The target is the DUF302 domain-containing protein from Polyangiaceae, and the binder is a 66-residue minibinder.

Target sequence: MKEHNRLRIERLTARYARRIEETRPTAEAEFLREFDALRERVLRPQMEEFAGELRKAGHAPRLVFDEGHGRPSIELALGLREATATRNVVGFCVIRWTGYPLQVLAYLEVNPTPFDLDRFARPADVSPERVEQLLVEAIEQILVCNAP

Starting binder sequence: KFRIDIEFFIDTYYKRYPEGLTEEEVDRTEAYEHFVPPDQREAFRRLIPKMRRRARRAAARRRRRQ

Every structure and every outcome below is computed by a structure prediction model; no binding has been measured.

The first candidate carries p.Glu7Gly + p.Lys15Arg, both in the binder's first helix, and is more likely to bind than the starting design, by the model. Glu7 packs against the target's Trp97 and hydrogen-bonds to its Thr98; Gly7 gives up all of this. Lys15 only sits near the like-charged Arg71 of the target, whereas Arg15 also packs against and hydrogen-bonds to the target's His69. That added polar contact may outweigh the loss at position 7, though the pair is not separated. This candidate becomes the baseline.

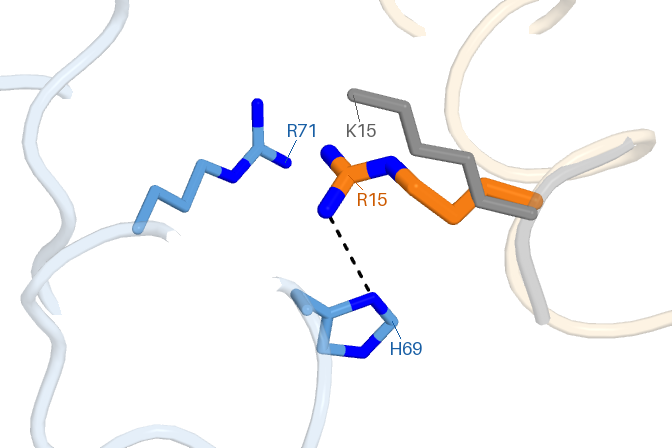
Close-up of p.Lys15Arg, with the old side chain in gray, the new one in orange and the target's His69 and Arg71 in blue. Dashes in these pictures mark polar contacts in a single prediction; the text counts only contacts that most of the models share.

The next candidate, p.Phe9Met + p.Arg16Tyr, again changes the first helix. It scores above the baseline and replaces it. Met9 keeps the packing of Phe9 on the target's Pro114. Arg16 pairs with the target's Glu109 but lies close to its like-charged Arg87. Tyr16 gives up the salt bridge, packs on Arg87 and His69, and hydrogen-bonds to the backbone of Glu67 and His69. Removing a positive charge beside Arg87 may help.

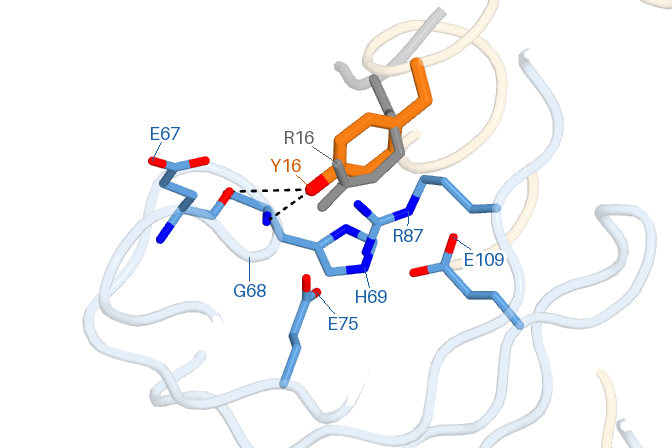
Close-up of p.Arg16Tyr with the target's Glu67, Gly68, His69, Glu75, Arg87 and Glu109.

With p.Thr12Gln in the first helix + p.Arg28Ser in the second, the candidate is far less likely to bind, by the model, and the baseline stands. Gln12 keeps Thr12's packing on the target's Pro114 and gains a hydrogen bond to Glu109, but loses His69. Ser28 retains the hydrogen bond to the backbone of the target's Asn111. Nearby, the binder's Phe8 loses its packing on His69 and Trp97. The changes at the two edited positions do not explain so large a drop.

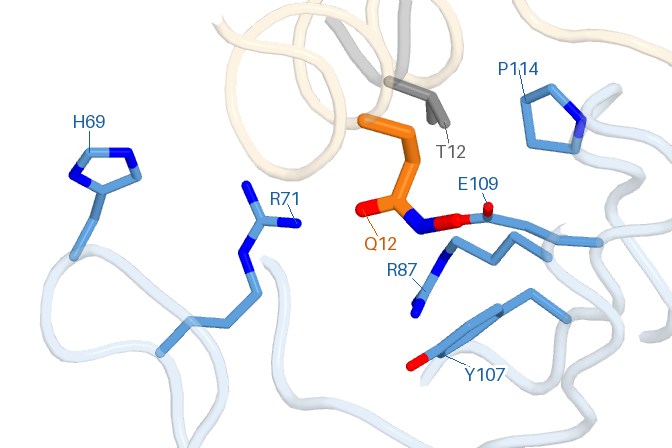
Close-up of p.Thr12Gln with the target's His69, Arg71, Arg87, Tyr107, Glu109 and Pro114.

Two second-helix substitutions, p.Glu25Lys + p.Tyr32Arg, give a candidate that scores far below the baseline, which is kept. In the baseline, Glu25 packs on the target's Pro112, and Tyr32 covers Thr113 and Phe115. The model does not place the variant reliably, so its new contacts cannot be read. Replacing an aromatic ring with a charged chain beside Phe115 is a plausible cost.

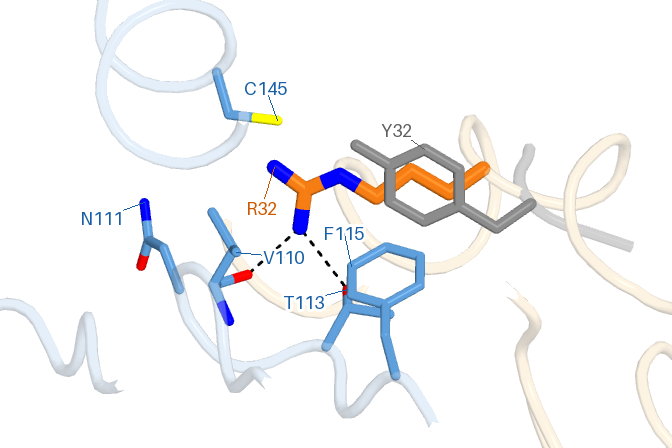
Close-up of p.Tyr32Arg with the target's Val110, Asn111, Thr113, Phe115 and Cys145.

The candidate p.Lys1Pro + p.Phe8Tyr is predicted to be much less likely to bind than the baseline, which therefore remains. Residue 1, in the opening loop, has only marginal contact with the target's Asp116 and Leu117 before and after. Tyr8 keeps Phe8's packing on Trp97, Leu105, Tyr107 and Pro114 and gains a hydrogen bond to Glu109, but loses His69. The added hydroxyl may be poorly suited to this largely nonpolar surface, despite its new partner.

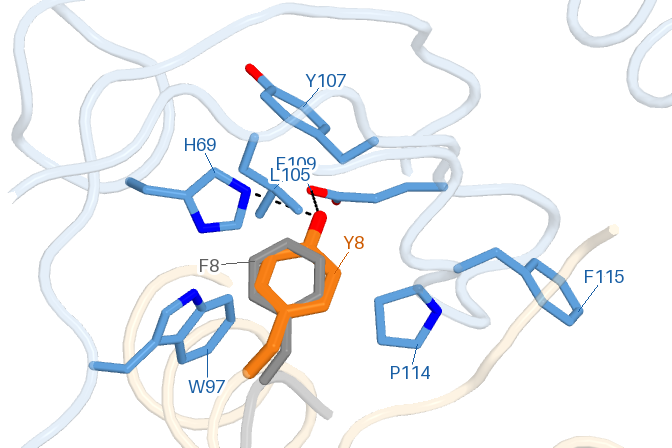
Close-up of p.Phe8Tyr with the target's His69, Trp97, Leu105, Tyr107, Glu109, Pro114 and Phe115.

Three substitutions come together in p.Arg3Tyr + p.Thr12Tyr + p.Tyr13Phe. This candidate scores above the baseline and takes its place. In the opening loop, Tyr3 keeps the backbone pairing with the target's Asp116 and adds side-chain packing and a hydrogen bond there. On the first helix, Tyr12 exchanges His69 for Tyr107 and Glu109, keeps Pro114, and hydrogen-bonds to Arg87 and Glu109. Phe13 preserves Tyr13's packing on Pro112, Thr113 and Pro114. Tyrosine's mix of ring and hydroxyl may suit the first two sites, but no single substitution can be credited.

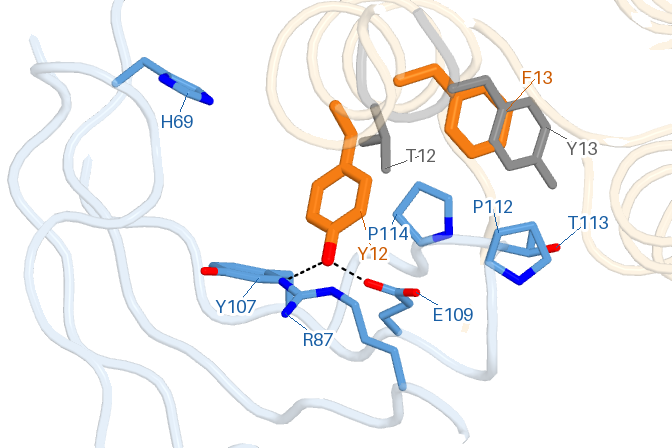
Close-up of p.Thr12Tyr and p.Tyr13Phe with the target's His69, Arg87, Tyr107, Glu109, Pro112, Thr113 and Pro114.

For p.Tyr3Arg + p.Asp5Tyr + p.Glu25Met, the model gives a far lower chance of binding, and the baseline is unchanged. Tyr3 bonds to and packs on the target's Asp116; Asp5, in the same loop, forms a salt bridge with Arg119; and Glu25 lies on Pro112. The variant's placement is too uncertain to show what replaces them. Loss of the negative charge opposite Arg119 is one likely contributor.

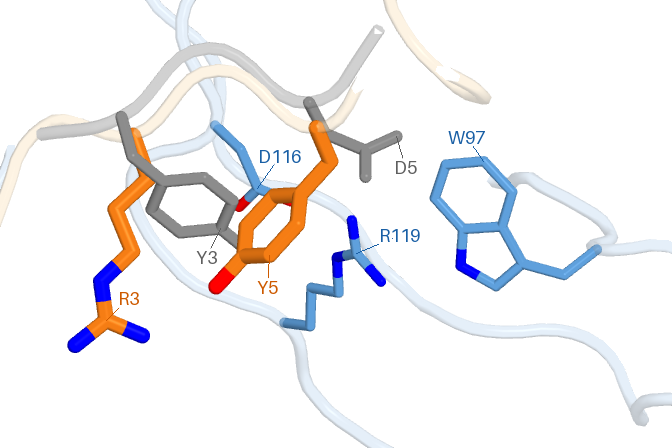
Close-up of p.Tyr3Arg and p.Asp5Tyr with the target's Trp97, Asp116 and Arg119.

The candidate p.Arg15Ser + p.Tyr17Lys falls far below the baseline, so the earlier design is retained. Arg15 packs on the target's Arg71 and hydrogen-bonds to the backbone of Gly68, while its own backbone bonds to His69. Tyr17, in the loop after the first helix, packs on Glu109 and Pro112 and hydrogen-bonds to Glu109 and Asn111. No dependable pose shows the replacements. Serine is probably too short to stand in for arginine's reach.

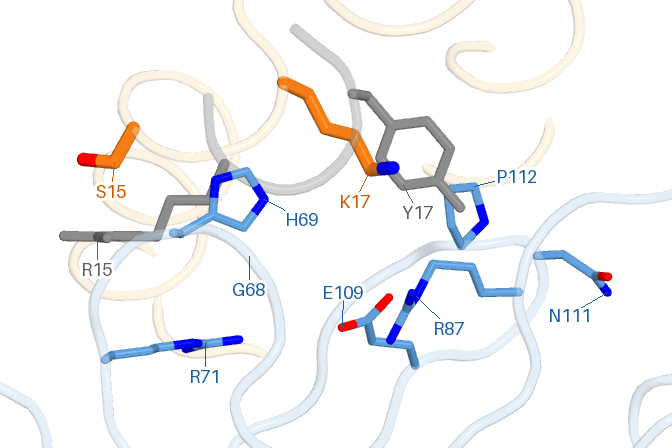
Close-up of p.Tyr17Lys and p.Arg15Ser with the target's Gly68, His69, Arg71, Arg87, Glu109, Asn111 and Pro112.

Next comes p.Tyr3Asp + p.Tyr17Trp, a candidate much less likely to bind, by the model; the baseline holds. Asp3 retains only slight contact with the target's Phe115 and Asp116. Trp17 still packs on Pro112 and reaches Arg87, but loses both hydrogen bonds to Glu109 and Asn111. The binder's Asp5 also loses its salt bridge with Arg119. Placing a negative charge near the target's Asp116 is likely unfavorable.

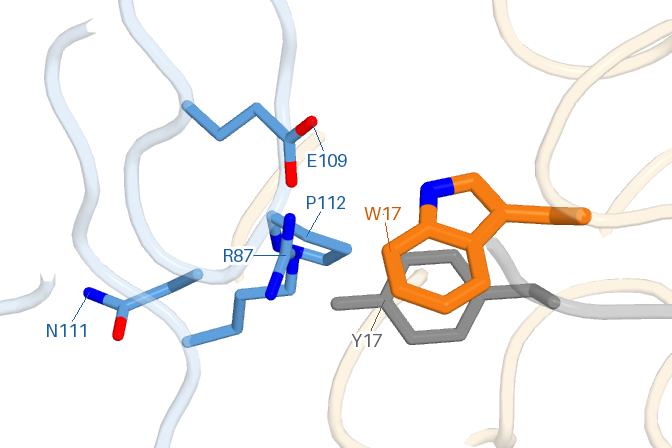
Close-up of p.Tyr17Trp with the target's Arg87, Glu109, Asn111 and Pro112.

The combination p.Asp11Glu + p.Arg15Tyr + p.Tyr32Ile scores far below the baseline and is not carried forward. Asp11 forms a salt bridge with the target's Arg71, which Glu11 hardly reaches. Tyr15 packs on His69 but loses the bond to Gly68's backbone. Ile32 still packs on Thr113 and Phe115. The loss of arginine's long, charged chain at position 15 may matter, although the three effects cannot be separated.

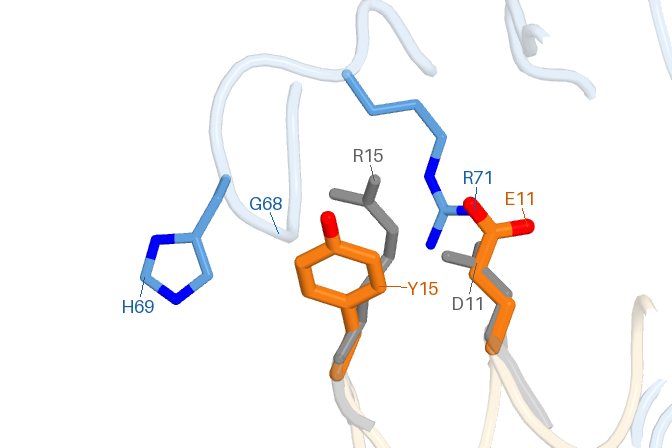
Close-up of p.Arg15Tyr and p.Asp11Glu with the target's Gly68, His69 and Arg71.

The candidate p.Phe8Trp + p.Phe13Tyr is less likely to bind than the baseline, by the model, and is set aside. Trp8 packs on the same target residues as Phe8: Trp97, Leu105, Tyr107 and Pro114. Tyr13 keeps all of Phe13's packing and gains a hydrogen bond to Thr113. Elsewhere, the binder's Asp5 loses its salt bridge with Arg119. Tryptophan's extra bulk may disturb the fit, but the local contacts do not show this directly.

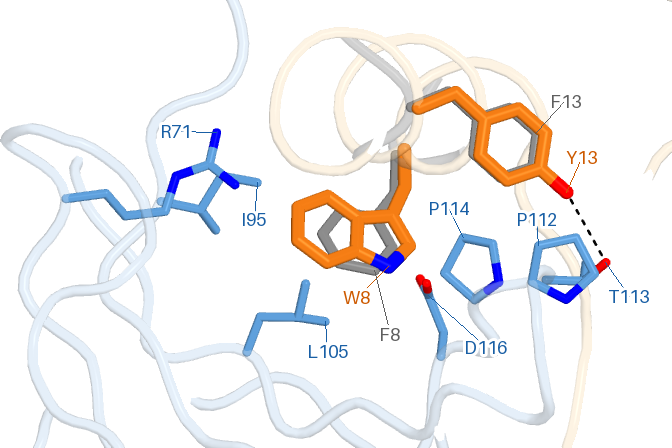
Close-up of p.Phe8Trp and p.Phe13Tyr with the target's Arg71, Ile95, Leu105, Pro112, Thr113, Pro114 and Asp116.

With p.Tyr3Leu + p.Tyr16Pro, the predicted chance of binding drops far below that of the baseline, which stays in place. Tyr3 holds the target's Asp116. Tyr16 packs on Glu67, Gly68, Glu75 and Arg87, with hydrogen bonds to Glu75 and the backbone of Gly68. The variant has no trustworthy pose. Proline commonly disrupts helices, so it may disturb the first helix as well as remove these contacts.

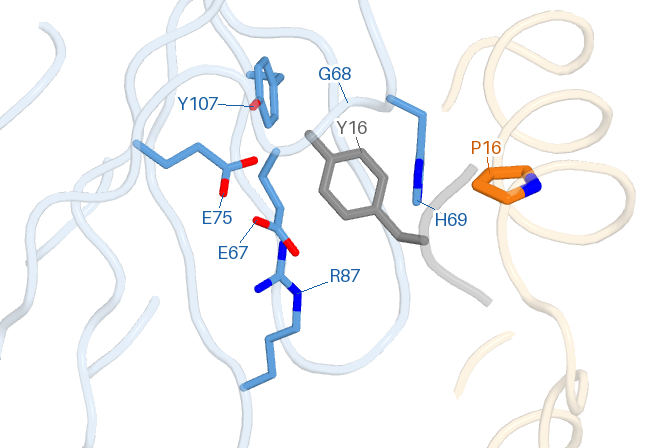
Close-up of p.Tyr16Pro, the variant laid onto the earlier design's pose, with the target's Glu67, Gly68, His69, Glu75, Arg87 and Tyr107.

The candidate p.Ile4Phe + p.Arg15Trp also scores far below the baseline, leaving it unchanged. Phe4, in the opening loop, keeps Ile4's packing on the target's Thr113 and Phe115. Trp15 packs on His69 but loses Arg15's contacts with Gly68 and Arg71. The binder's Tyr3 and Asp5 also lose polar contacts with Asp116 and Arg119. A bulky, uncharged ring seems a poor substitute for arginine here.

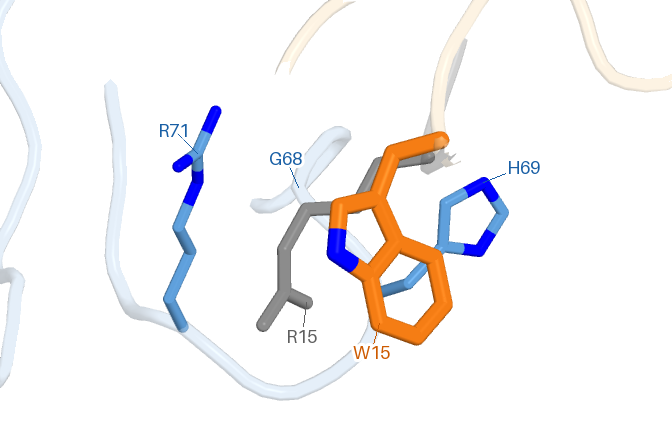
Close-up of p.Arg15Trp with the target's Gly68, His69 and Arg71.

The pairing p.Asp5Gln + p.Phe13Tyr is less likely to bind, by the model, and the baseline is kept. Gln5 packs on the target's Asp116 but no longer forms the salt bridge with Arg119. Tyr13 retains Phe13's packing and adds a hydrogen bond to Thr113. Meanwhile, the binder's Tyr3 loses its side-chain contacts with Asp116. The uncharged glutamine cannot replace aspartate's ionic pairing, a plausible reason for the lower score.

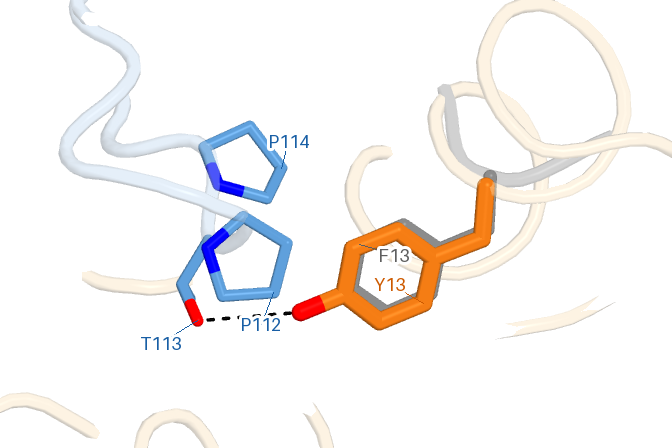
Close-up of p.Phe13Tyr with the target's Pro112, Thr113 and Pro114.

Changing both the opening loop and the second helix, p.Lys1Glu + p.Arg28Leu gives a candidate that scores below the baseline and does not replace it. Residue 1 remains at the edge of the interface, near Asp116 and Leu117. Arg28 hydrogen-bonds to the side chain and backbone of the target's Asn111; Leu28 packs on Pro112 instead. Leucine's nonpolar side chain cannot replace those hydrogen bonds, which may account for part of the decline.

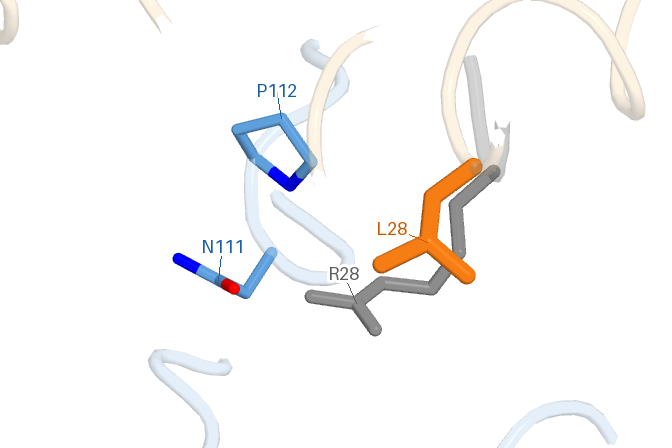
Close-up of p.Arg28Leu with the target's Asn111 and Pro112.

The candidate p.Lys1Val + p.Tyr16Lys + p.Thr29Leu is about as likely to bind as the baseline, by the model, and is not adopted. Val1 stays peripheral. Lys16 keeps packing on Glu67 and forms a salt bridge with Glu75, but loses contacts with Gly68 and sits near the like-charged Arg87. In the second helix, Leu29 trades Thr29's hydrogen bond to the target's Thr113 for packing. These gains and losses may roughly balance.

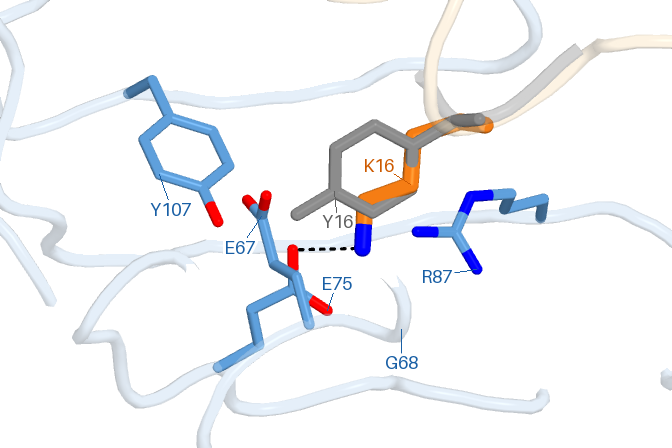
Close-up of p.Tyr16Lys with the target's Glu67, Gly68, Glu75, Arg87 and Tyr107.

For p.Phe2Ser + p.Phe8Lys + p.Phe13Trp, the score lies far below the baseline, which remains the reference. Ser2 has only slight contact where Phe2 packs on Leu108, Leu117, Glu137 and Gln141. Lys8 gains a salt bridge with the target's Asp116 but loses Leu105, Tyr107 and Pro114. Trp13 keeps a hydrogen bond to Pro112's backbone but not Phe13's packing. The shared loss of nonpolar contact is a reasonable explanation.

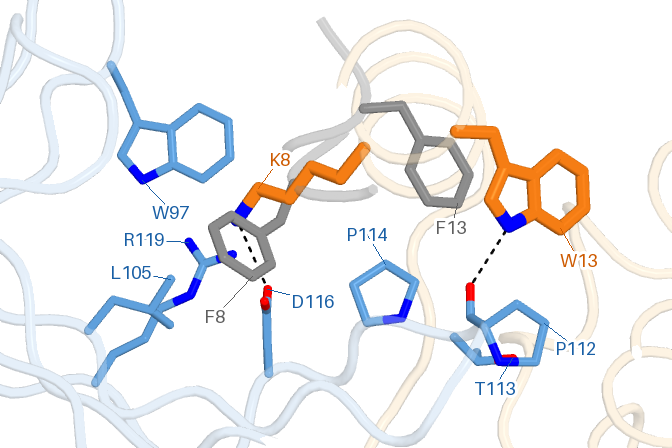
Close-up of p.Phe8Lys and p.Phe13Trp with the target's Trp97, Leu105, Pro112, Thr113, Pro114, Asp116 and Arg119.

The candidate p.Phe8Leu + p.Tyr17Ala + p.Tyr32Lys is far less likely to bind than the baseline, by the model, and is not carried forward. Leu8 keeps Trp97 and Pro114 but loses Leu105 and Tyr107, shifting toward His69, Phe115 and Asp116. Ala17 has no lasting contact with the target. Lys32 still packs on Thr113 and Phe115 and adds a hydrogen bond to Thr113. Losing aromatic rings at all three positions may be costly.

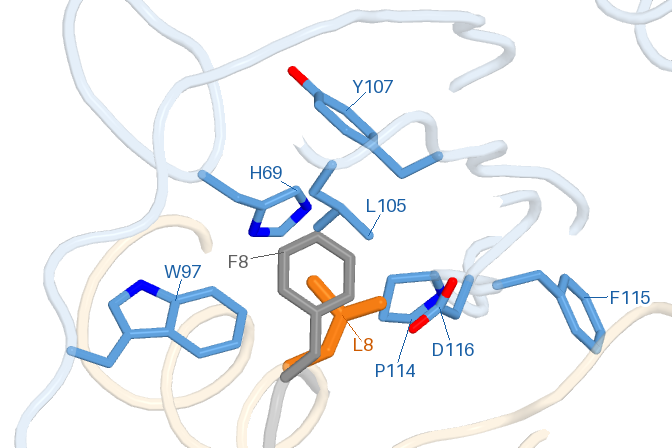
Close-up of p.Phe8Leu with the target's His69, Trp97, Leu105, Tyr107, Pro114, Phe115 and Asp116.

The best design overall is the one formed by p.Arg3Tyr + p.Thr12Tyr + p.Tyr13Phe on top of the two earlier accepted pairs. It is far more likely to bind than the starting design, by the model.

Best binder sequence: KFYIDIGFMIDYFYRYYPEGLTEEEVDRTEAYEHFVPPDQREAFRRLIPKMRRRARRAAARRRRRQ

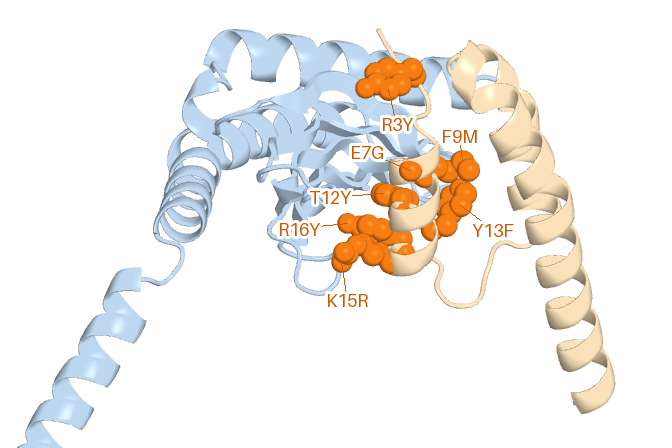
The whole final complex, with the target in pale blue, the binder in pale orange and the side chains that differ from the start as orange spheres.

The predictions favor a binder whose first helix presents Phe8 to the target's Trp97, Leu105, Tyr107 and Pro114. Tyrosine, tryptophan, lysine and leucine at position 8 all appear in lower-scoring candidates, always with other substitutions. Phe13 suits the neighboring Pro112–Pro114 surface, although tyrosine there keeps the same packing and its own effect is unresolved. Phe2 and Tyr32 add nonpolar cover; the evidence against replacing them is also shared with other changes.

Polar and charged groups are favored at the edges. Arg15 suits the area around Gly68, His69 and Arg71, where serine, tyrosine and tryptophan all accompany large declines. Asp5 is best kept opposite Arg119, and Asp11 opposite Arg71. Tyr17 combines packing on Pro112 with hydrogen bonds to Glu109 and Asn111; lysine, tryptophan and alanine do not preserve that combination in a successful candidate. Arg28 also favors Asn111.

Tyr3 and Tyr12 offer both a ring and a hydroxyl near Asp116 and Glu109, but their benefit is known only as part of a group. Position 16 accepts tyrosine and perhaps lysine, while proline is best avoided. Position 1 has little contact, so its side chain offers no clear lesson. Overall, the predictions favor keeping the aromatic core and its charged partners together, and advise against trading either for a single new contact.